Nanobody variants against an Escherichia coli fimbrial protein

Target, E. coli fimbrial protein: MNKYIIQWCFTVFIFSFSGATFAAPKGICTSDNGAFHSTLDFSGYLITADENKVGETFNKTVTNGDSYPAHCHCDTGKVGEFPYIYYTARINEALSYAGVRSNVNYFNLNPNLDVGISIDLLGVGYINAPFEYHANRPTGGSYKCSRTDPLSISSGAKAIIYFYIKKTFAGKLIIPETLVAKLYGTISRDTPVDYSQPMADVYIRGDITAPQSCEINSLRPINFDFKEIPAADFSSVAGSTVTTHKITKTVTIELSVLGSVA

Starting nanobody, numbered sequentially along the chain: EVQLVESGGGVVQPGGSLRLSCAASGFTFSSYGMYWYRQAAGIERELIARITTNGRTTYVDSVKGRFTISRDNSENTMYLQMNSLRAEDTGLYYCAKDGDPSEPFSQPIWGQGTLVTVSS

The two are predicted to dock like this:
Amino acid sequence: MNKYIIQWCFTVFIFSFSGATFAAPKGICTSDNGAFHSTLDFSGYLITADENKVGETFNKTVTNGDSYPAHCHCDTGKVGEFPYIYYTARINEALSYAGVRSNVNYFNLNPNLDVGISIDLLGVGYINAPFEYHANRPTGGSYKCSRTDPLSISSGAKAIIYFYIKKTFAGKLIIPETLVAKLYGTISRDTPVDYSQPMADVYIRGDITAPQSCEINSLRPINFDFKEIPAADFSSVAGSTVTTHKITKTVTIELSVLGSVA
Amino acid sequence: EVQLVESGGGVVQPGGSLRLSCAASGFTFSSYGMYWYRQAAGIERELIARITTNGRTTYVDSVKGRFTISRDNSENTMYLQMNSLRAEDTGLYYCAKDGDPSEPFSQPIWGQGTLVTVSS
Repeated sequence: MNKYIIQWCFTVFIFSFSGATFAAPKGICTSDNGAFHSTLDFSGYLITADENKVGETFNKTVTNGDSYPAHCHCDTGKVGEFPYIYYTARINEALSYAGVRSNVNYFNLNPNLDVGISIDLLGVGYINAPFEYHANRPTGGSYKCSRTDPLSISSGAKAIIYFYIKKTFAGKLIIPETLVAKLYGTISRDTPVDYSQPMADVYIRGDITAPQSCEINSLRPINFDFKEIPAADFSSVAGSTVTTHKITKTVTIELSVLGSVA
Repeated sequence: EVQLVESGGGVVQPGGSLRLSCAASGFTFSSYGMYWYRQAAGIERELIARITTNGRTTYVDSVKGRFTISRDNSENTMYLQMNSLRAEDTGLYYCAKDGDPSEPFSQPIWGQGTLVTVSS
């Protein structure tokens, strides 16, 4: 057994392993310096008491105003200029699917809220995630595939964040920085997505403030019997008080606080 | 016209420090992300540091902890503080302005570069 052959194979393996950009990223679009960390901050979001009910939805359009340098790699037989970037968005796997409501996909965020996201694509508008191979629609032009010639990209920096109330709350509900989606790009629909190389990691953070609300008597009526009052005892002036008939009843009412203190 | 003028390059010993500057004009500086790129001889330019309009920064792994990008929007100037310099840091350092992402396939705009040489 040749000792030098074994040693050479081991050394080649180490060098190959330390050359970390394993597969040339053929036909994929990558952000320079790794995935863009996009933070969509919705701090100071106020909702009404009507919005703070189980089953209610609300949303906010958020932008961080950022862009990032990215480049789209050439592929064997696919070189030159391309009219579109094909975007794929996946939701963070840690966020379990919670269903669709009003054509928006929702995912479990915390005990109070489910979250959905629609990502802005140039010339298309907002596309609800997850989606696969959605072309942008620029108003003309093209880009060249290149290892080194970057594009200025803002995909992932502007989105609609959707919320669904599954448990009410009162006061300020804080949402720490949470990964919601990963965004990927390719030069064509035929190009496999490399899920190890997102263009952007899309985070949300902020807070939502809701007022407390109360139900009086669990919406049960308070019965008050005025008894028969002769028509002659009423004033002919609309909104006047009937002074000859005063009925007073003491009632006990039940107050229910809607929402939990966060 | 967009203009980016790099300065502060020079010759320095390994372990030394340099501070690069990029003077910008012809655009609203505070509205754009800014970059430092580096080009060694015979190699394509590489992004080494990035700063957003809001001051968030990212770095390539080879310079993390040694280089610091910053910006002064009141003076329309971006900086690169380079510490613990190594021979492999030798190259042309380019300032770049981000493109307008609302324009189709916009590209960064480059300065002329400033030479950094790390040798003993």

All structures and outcomes described here were computed rather than measured, and real binding may differ.

1. The swap P108→L, in CDR3, came out ahead of the starting design in the prediction. Proline had rested against target P150 alone, whereas leucine also reached target P69 and S152. A longer, flexible hydrocarbon side chain probably covered these proline rings more fully. Elsewhere, binder Y59 and V60 picked up contacts with target N33, and binder F105 met target I85. The variant with L108 became the incumbent.

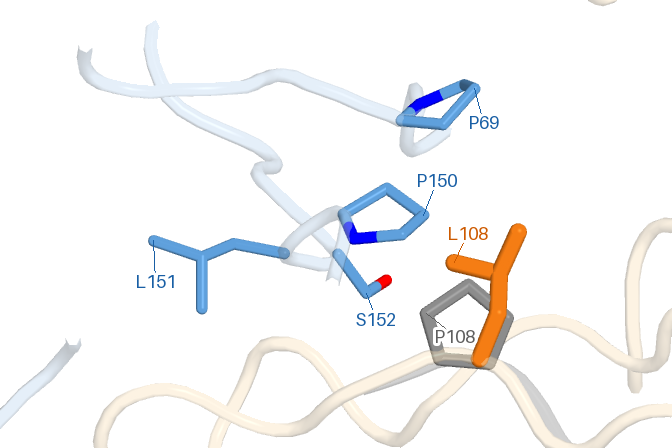
P108→L beside target P69, P150, L151 and S152, with the old side chain in gray, the new one in orange and target residues in blue. Throughout, dashed lines are the polar contacts of just the one model drawn; the text goes by what most predictions agree on, which may be fewer bonds.

2. With Y35→W, in CDR1, predicted binding was reduced. Tyrosine had lain against target P69, and tryptophan spread over target S67 and Y68 as well. Binder R56 gained a hydrogen bond to the backbone of target N64, while binder Y59 lost its backbone bond to target N33. Broader contact did not help, perhaps because making room for the indole shifted the surrounding interface. Y35 stayed.

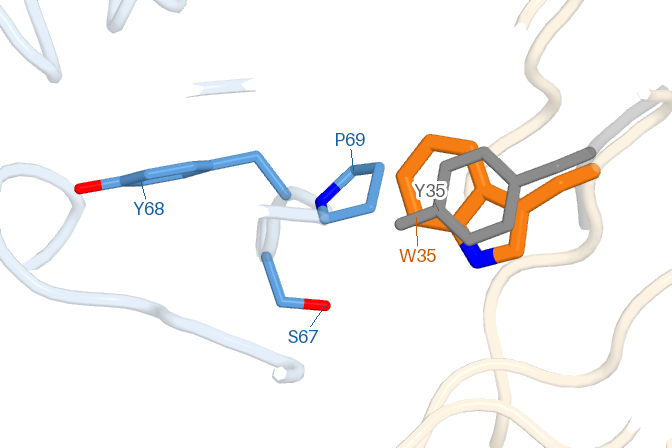
Y35→W with target S67, Y68 and P69.

3. The CDR3 pair F105→H/S106→T was predicted to destabilize the complex. F105 had nestled among target P83, I85, P138, G141, S142, Y143 and L151, a largely nonpolar patch. Histidine retained only P138 and Y143 from that patch and added a hydrogen bond to target N136. T106 preserved the backbone-to-backbone bond that serine had made with target S152, while binder P101 lost its packing against target S154. The smaller, more polar ring at 105 was the likelier cause, although neither swap was tested alone. Both were dropped.

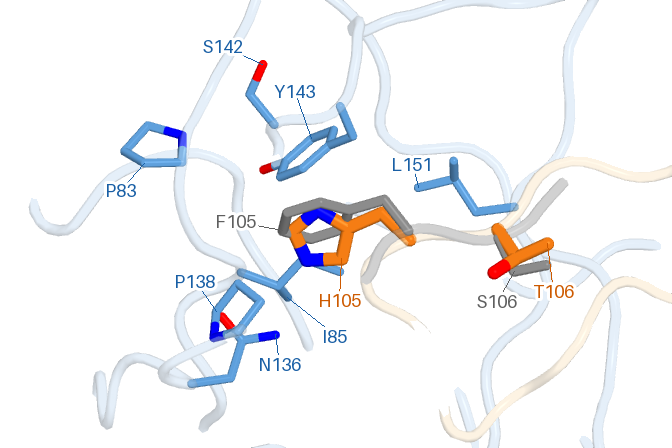
F105→H/S106→T with target P83, I85, N136, P138, S142, Y143 and L151.

4. Predicted binding was improved by D98→Q, in CDR3. Aspartate had hydrogen-bonded to target S67 and S152. Glutamine gave up S152 but kept a bond to S67, reached the backbone of target G65 and S67, and lay along target D66 and S67. A longer, neutral amide can donate hydrogen bonds as well as accept them, which plausibly suited a loop offering exposed backbone and an acidic side chain. Other contacts shifted too: binder R45 formed a salt bridge with target D149 and binder T53 bonded to the backbone of target N64, while binder E44 lost its salt bridge with target R147. Q98 joined L108 in the incumbent.

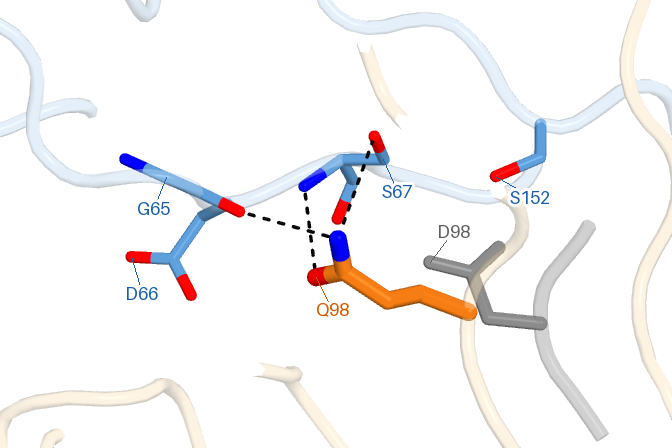
D98→Q with target G65, D66, S67 and S152.

5. T52→N/S102→M, in CDR2 and CDR3 respectively, came out far behind in the prediction. T52 had touched both F36 and D66 of the target; asparagine hydrogen-bonded to D66 but left the aromatic ring. S102 had only grazed target L122, and methionine found no lasting partner. The salt bridge between binder R45 and target D149 also disappeared. Losing nonpolar contact at 52 or exposing a greasy side chain at 102 could each have contributed, and this step did not separate them. The incumbent stood.

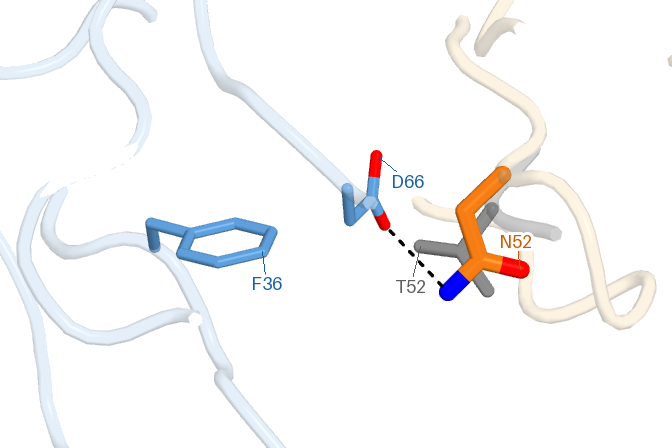
T52→N with target F36 and D66.

6. R50→K/T52→Q, both in CDR2, was predicted to stabilize the complex. Lysine kept the hydrogen bond that arginine had made to the backbone of target D32 and also leaned against target P69. Glutamine preserved threonine's contacts with target F36 and D66 and added a hydrogen bond to the backbone of target H37. Each side chain thus added something without surrendering its earlier partners, which may explain the gain, though neither could be credited alone. K50 and Q52 were both carried forward.

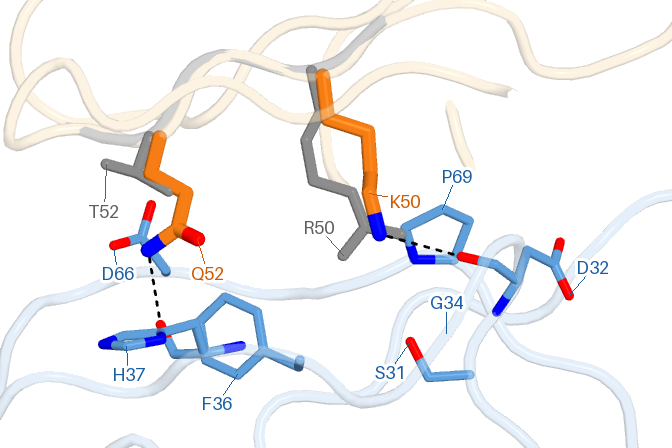
R50→K/T52→Q with target S31, D32, G34, F36, H37, D66 and P69.

7. Under Q52→E/Q98→D, in CDR2 and CDR3, predicted binding was greatly reduced. E52 lost glutamine's contacts with target F36 and H37 and brought a negative charge close to target D66. D98 returned to bonding with target S67 and S152, giving up the hold on the backbone of target G65 and S67. Binder T53 also lost its bond to target N64. Charge repulsion probably compounded the reversal of step 4, and a restored salt bridge between binder E44 and target R147 did not compensate. Both glutamines were retained.

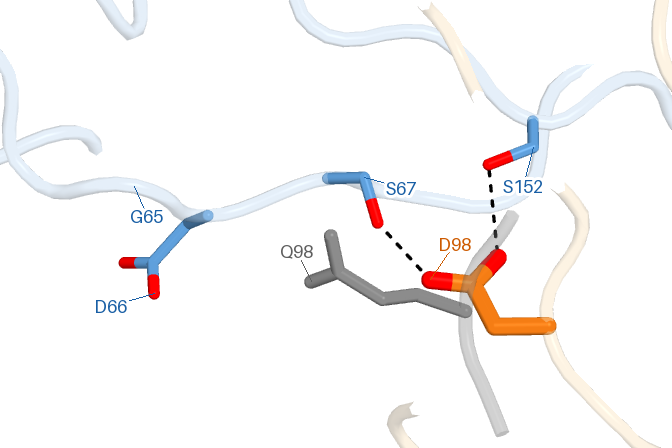
Q98→D with target G65, D66, S67 and S152.

8. The CDR1 swap Y35→H fell behind the incumbent in the prediction. In the incumbent, tyrosine both touched target P69 and hydrogen-bonded to the backbone of target S67; histidine kept only the proline contact. Nearby, binder Q98 gained contacts with target Y68 and S152 but lost its bond to target G65, and binder T53 let go of target N64. Since the larger tryptophan had also trailed, the site seemed to prefer a ring of tyrosine's size, and histidine may have been too polar as well. The swap was discarded.

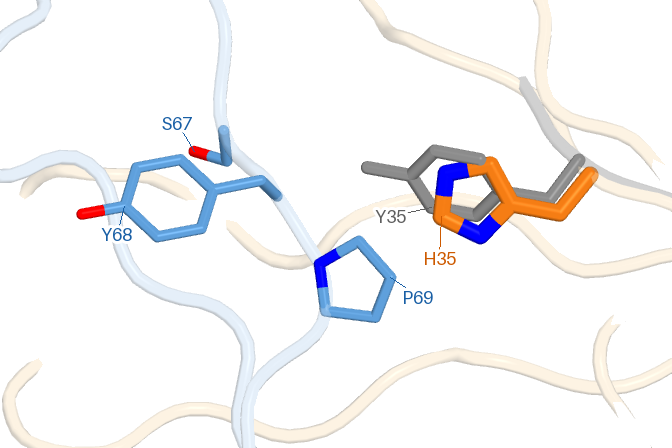
Y35→H with target S67, Y68 and P69.

9. Q98→D/P104→G, both in CDR3, was predicted to destabilize the complex severely. D98 still touched target S67 and bonded to its backbone, but it lost target G65 and placed its charge near target D66. P104 had sat against target L122 and P138, which glycine merely brushed, and binder P101 lost its backbone bond to target S154. Aspartate had already ranked below glutamine at 98, and exchanging a rigid proline for glycine may also have loosened the loop. Neither swap was kept.

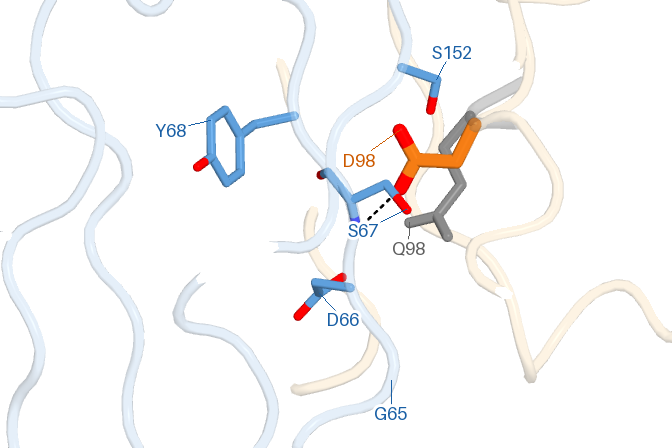
Q98→D with target G65, D66, S67, Y68 and S152.

10. Y35→R, in CDR1, came out far behind in the prediction. The variant could not be placed reliably on the target, so there were no new contacts to set against those of tyrosine with target S67 and P69. A flexible, charged side chain was presumably a poor substitute for a flat ring against proline, but that reading rested on general chemistry alone. The incumbent kept its tyrosine.

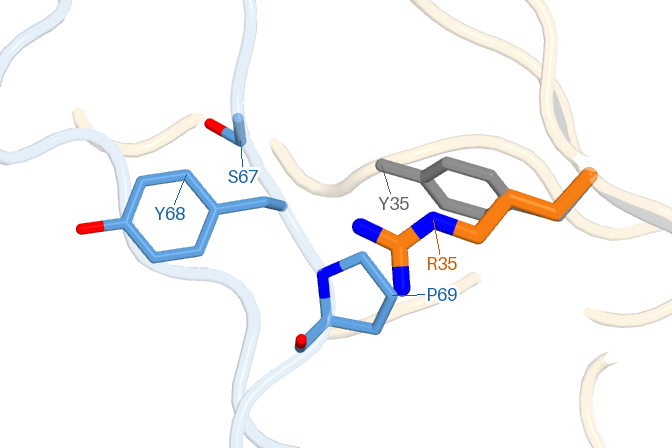
Y35→R laid onto the incumbent's pose, with target S67, Y68 and P69.

11. Predicted binding was reduced by the CDR3 pair Q98→G/L108→P. Glycine lost glutamine's hydrogen bonds to target G65 and S67 and made only faint contact with target S67 and S152. Proline touched target P150, which by then was also leucine's only partner, so the contacts showed little difference at 108. The missing side chain at 98 was the more visible loss, but both swaps removed residues favored in earlier steps and either could have contributed. Q98 and L108 remained.

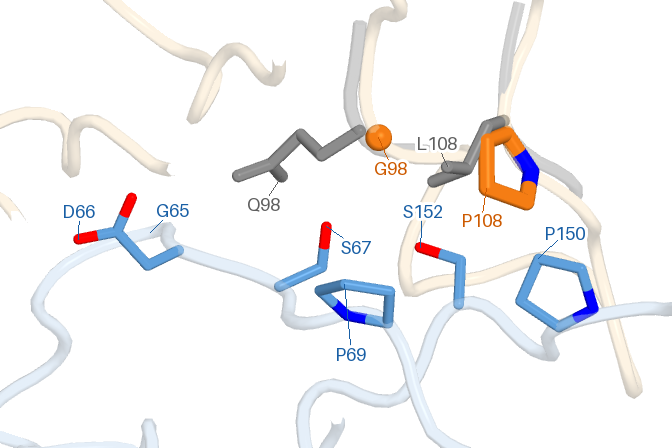
Q98→G/L108→P with target G65, D66, S67, P69, P150 and S152.

12. With T53→Q, in CDR2, predicted binding was sharply reduced. Threonine had hydrogen-bonded to the backbone of target N64 and fitted against target D66, bonding to it through both side chain and backbone. Glutamine managed only a bond to the backbone of D66, and a new bond from binder Q52 to that aspartate did not make up the difference. The target loop apparently lay at the right distance for a short hydroxyl side chain, and a long amide overshot it. T53 was retained.

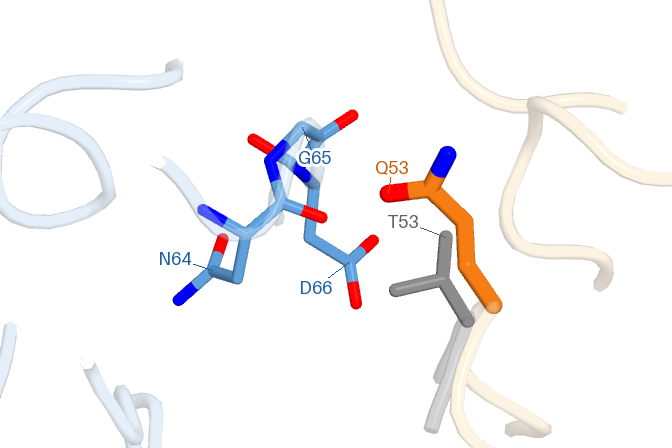
T53→Q with target N64, G65 and D66.

13. Y35→F/E103→Y, in CDR1 and CDR3, left predicted binding essentially unchanged. Phenylalanine stayed against target P69 but had no hydroxyl to bond to the backbone of target S67. At 103, glutamate and tyrosine alike only skimmed target L122. Unless the swaps offset each other, the six-membered ring mattered more at 35 than the hydrogen bond did, which fitted the setbacks with tryptophan, histidine and arginine. The incumbent was not replaced.

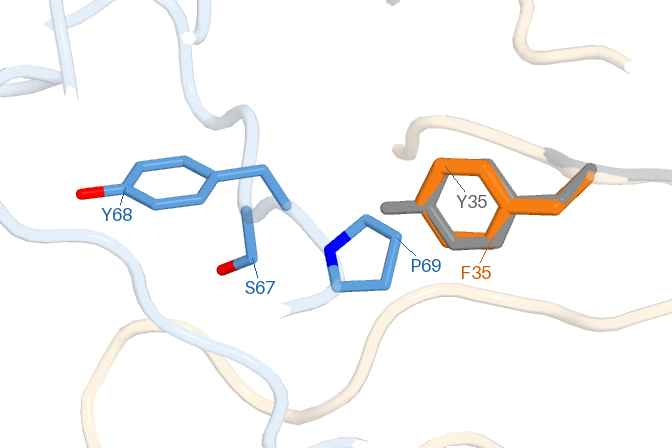
Y35→F with target S67, Y68 and P69.

14. Q98→H, in CDR3, was predicted to destabilize the complex strongly. Histidine touched target S67 but reproduced neither glutamine's hydrogen bonds to target G65 and S67 nor its contact with target D66. Lost bonds were probably only part of the cost, since the glycine variant of step 11 had lost them too and suffered less. A stiff ring may have crowded the site while leaving its own polar atoms unpaired. Q98 stayed.

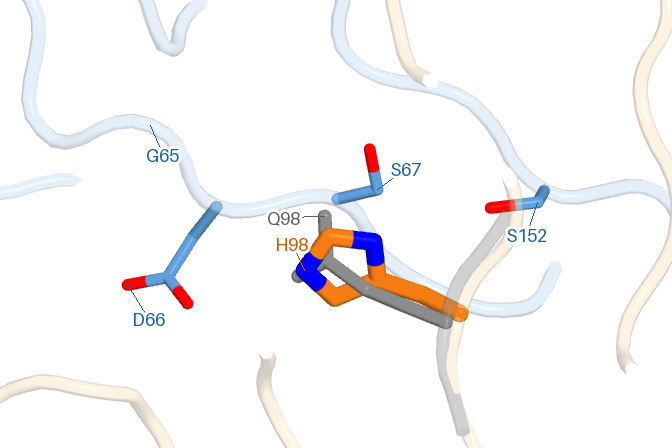
Q98→H with target G65, D66, S67 and S152.

15. The prediction put G99→S, in CDR3, far behind the incumbent. Serine kept glycine's backbone hydrogen bond to target S152, and binder Q52 gained a bond to target D66, so the contacts did not explain the result. The loop may have needed a backbone shape or a close approach that only glycine readily allows. G99 was kept.

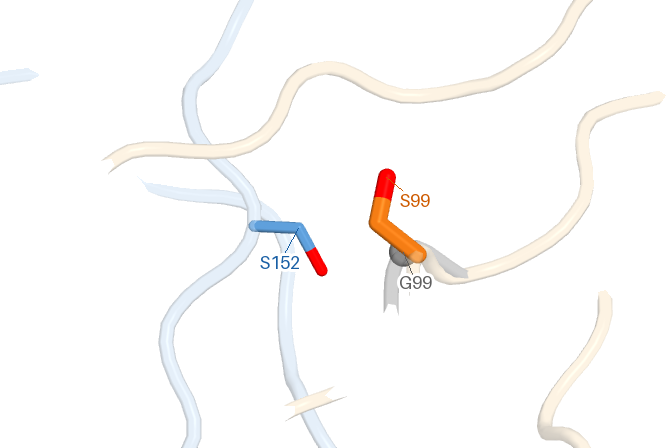
G99→S with target S152.

16. After P104→N, in CDR3, predicted binding was about the same. Asparagine maintained proline's contacts with target L122 and P138 and added a hydrogen bond to target N136. That bond may have been offset by the cost of stripping water from an amide or by lost rigidity. Proline therefore did not appear essential, but with no gain the incumbent stood.

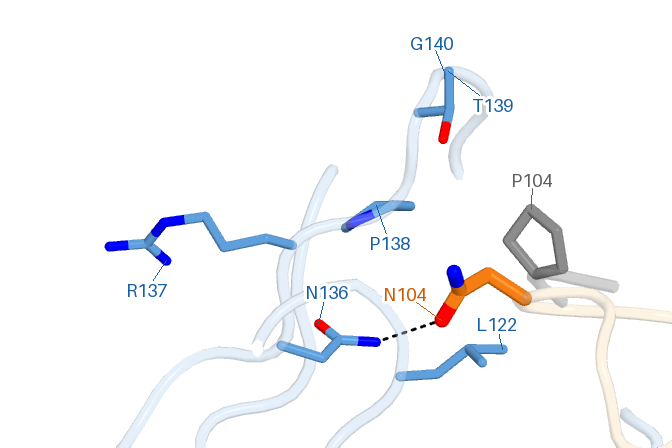
P104→N with target L122, N136, R137, P138, T139 and G140.

The best design overall was the incumbent from step 6, carrying R50→K/T52→Q/D98→Q/P108→L. It came out far ahead of the starting nanobody in the prediction, and its interface was modelled with confidence.

Best design: EVQLVESGGGVVQPGGSLRLSCAASGFTFSSYGMYWYRQAAGIERELIAKIQTNGRTTYVDSVKGRFTISRDNSENTMYLQMNSLRAEDTGLYYCAKQGDPSEPFSQLIWGQGTLVTVSS

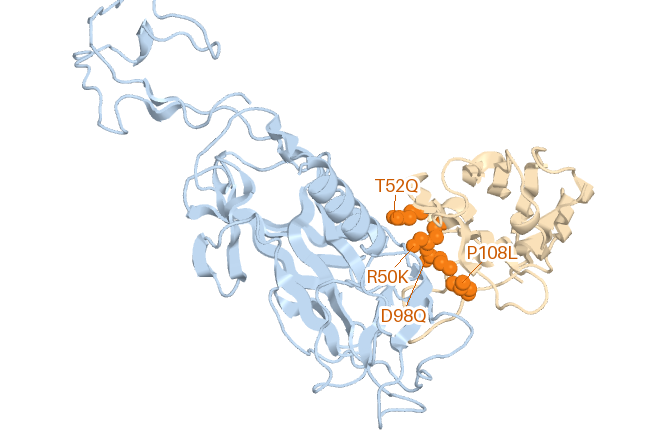
The whole final complex, with the target in pale blue, the binder in pale orange and the side chains that differ from the start as orange spheres.

Along the target loop from N64 to S67, the predictions favored neutral hydrogen-bonding side chains of the right length: glutamine at binder 98 and threonine at 53. Glutamine at binder 52, spanning target F36, H37 and D66, was favored together with lysine at 50, which reached target D32 and P69. On the nonpolar surfaces, they favored a six-membered aromatic ring at binder 35 against target P69, leucine at 108 against target P150 and, on the evidence of a paired swap, phenylalanine at 105 in the patch around target P83, I85, P138 and Y143. The backbones of binder G99 and S106 held target S152, and 99 was best left as glycine.

Binder 104 tolerated asparagine, and 103 appeared to tolerate tyrosine. The predictions argued against acidic side chains at binder 52 or 98 near target D66, histidine at 98, the longer glutamine at 53, and a larger, smaller or charged replacement for the ring at 35. Added contacts alone were a poor guide, and the favored side chains were those that appeared to match their site in size and charge.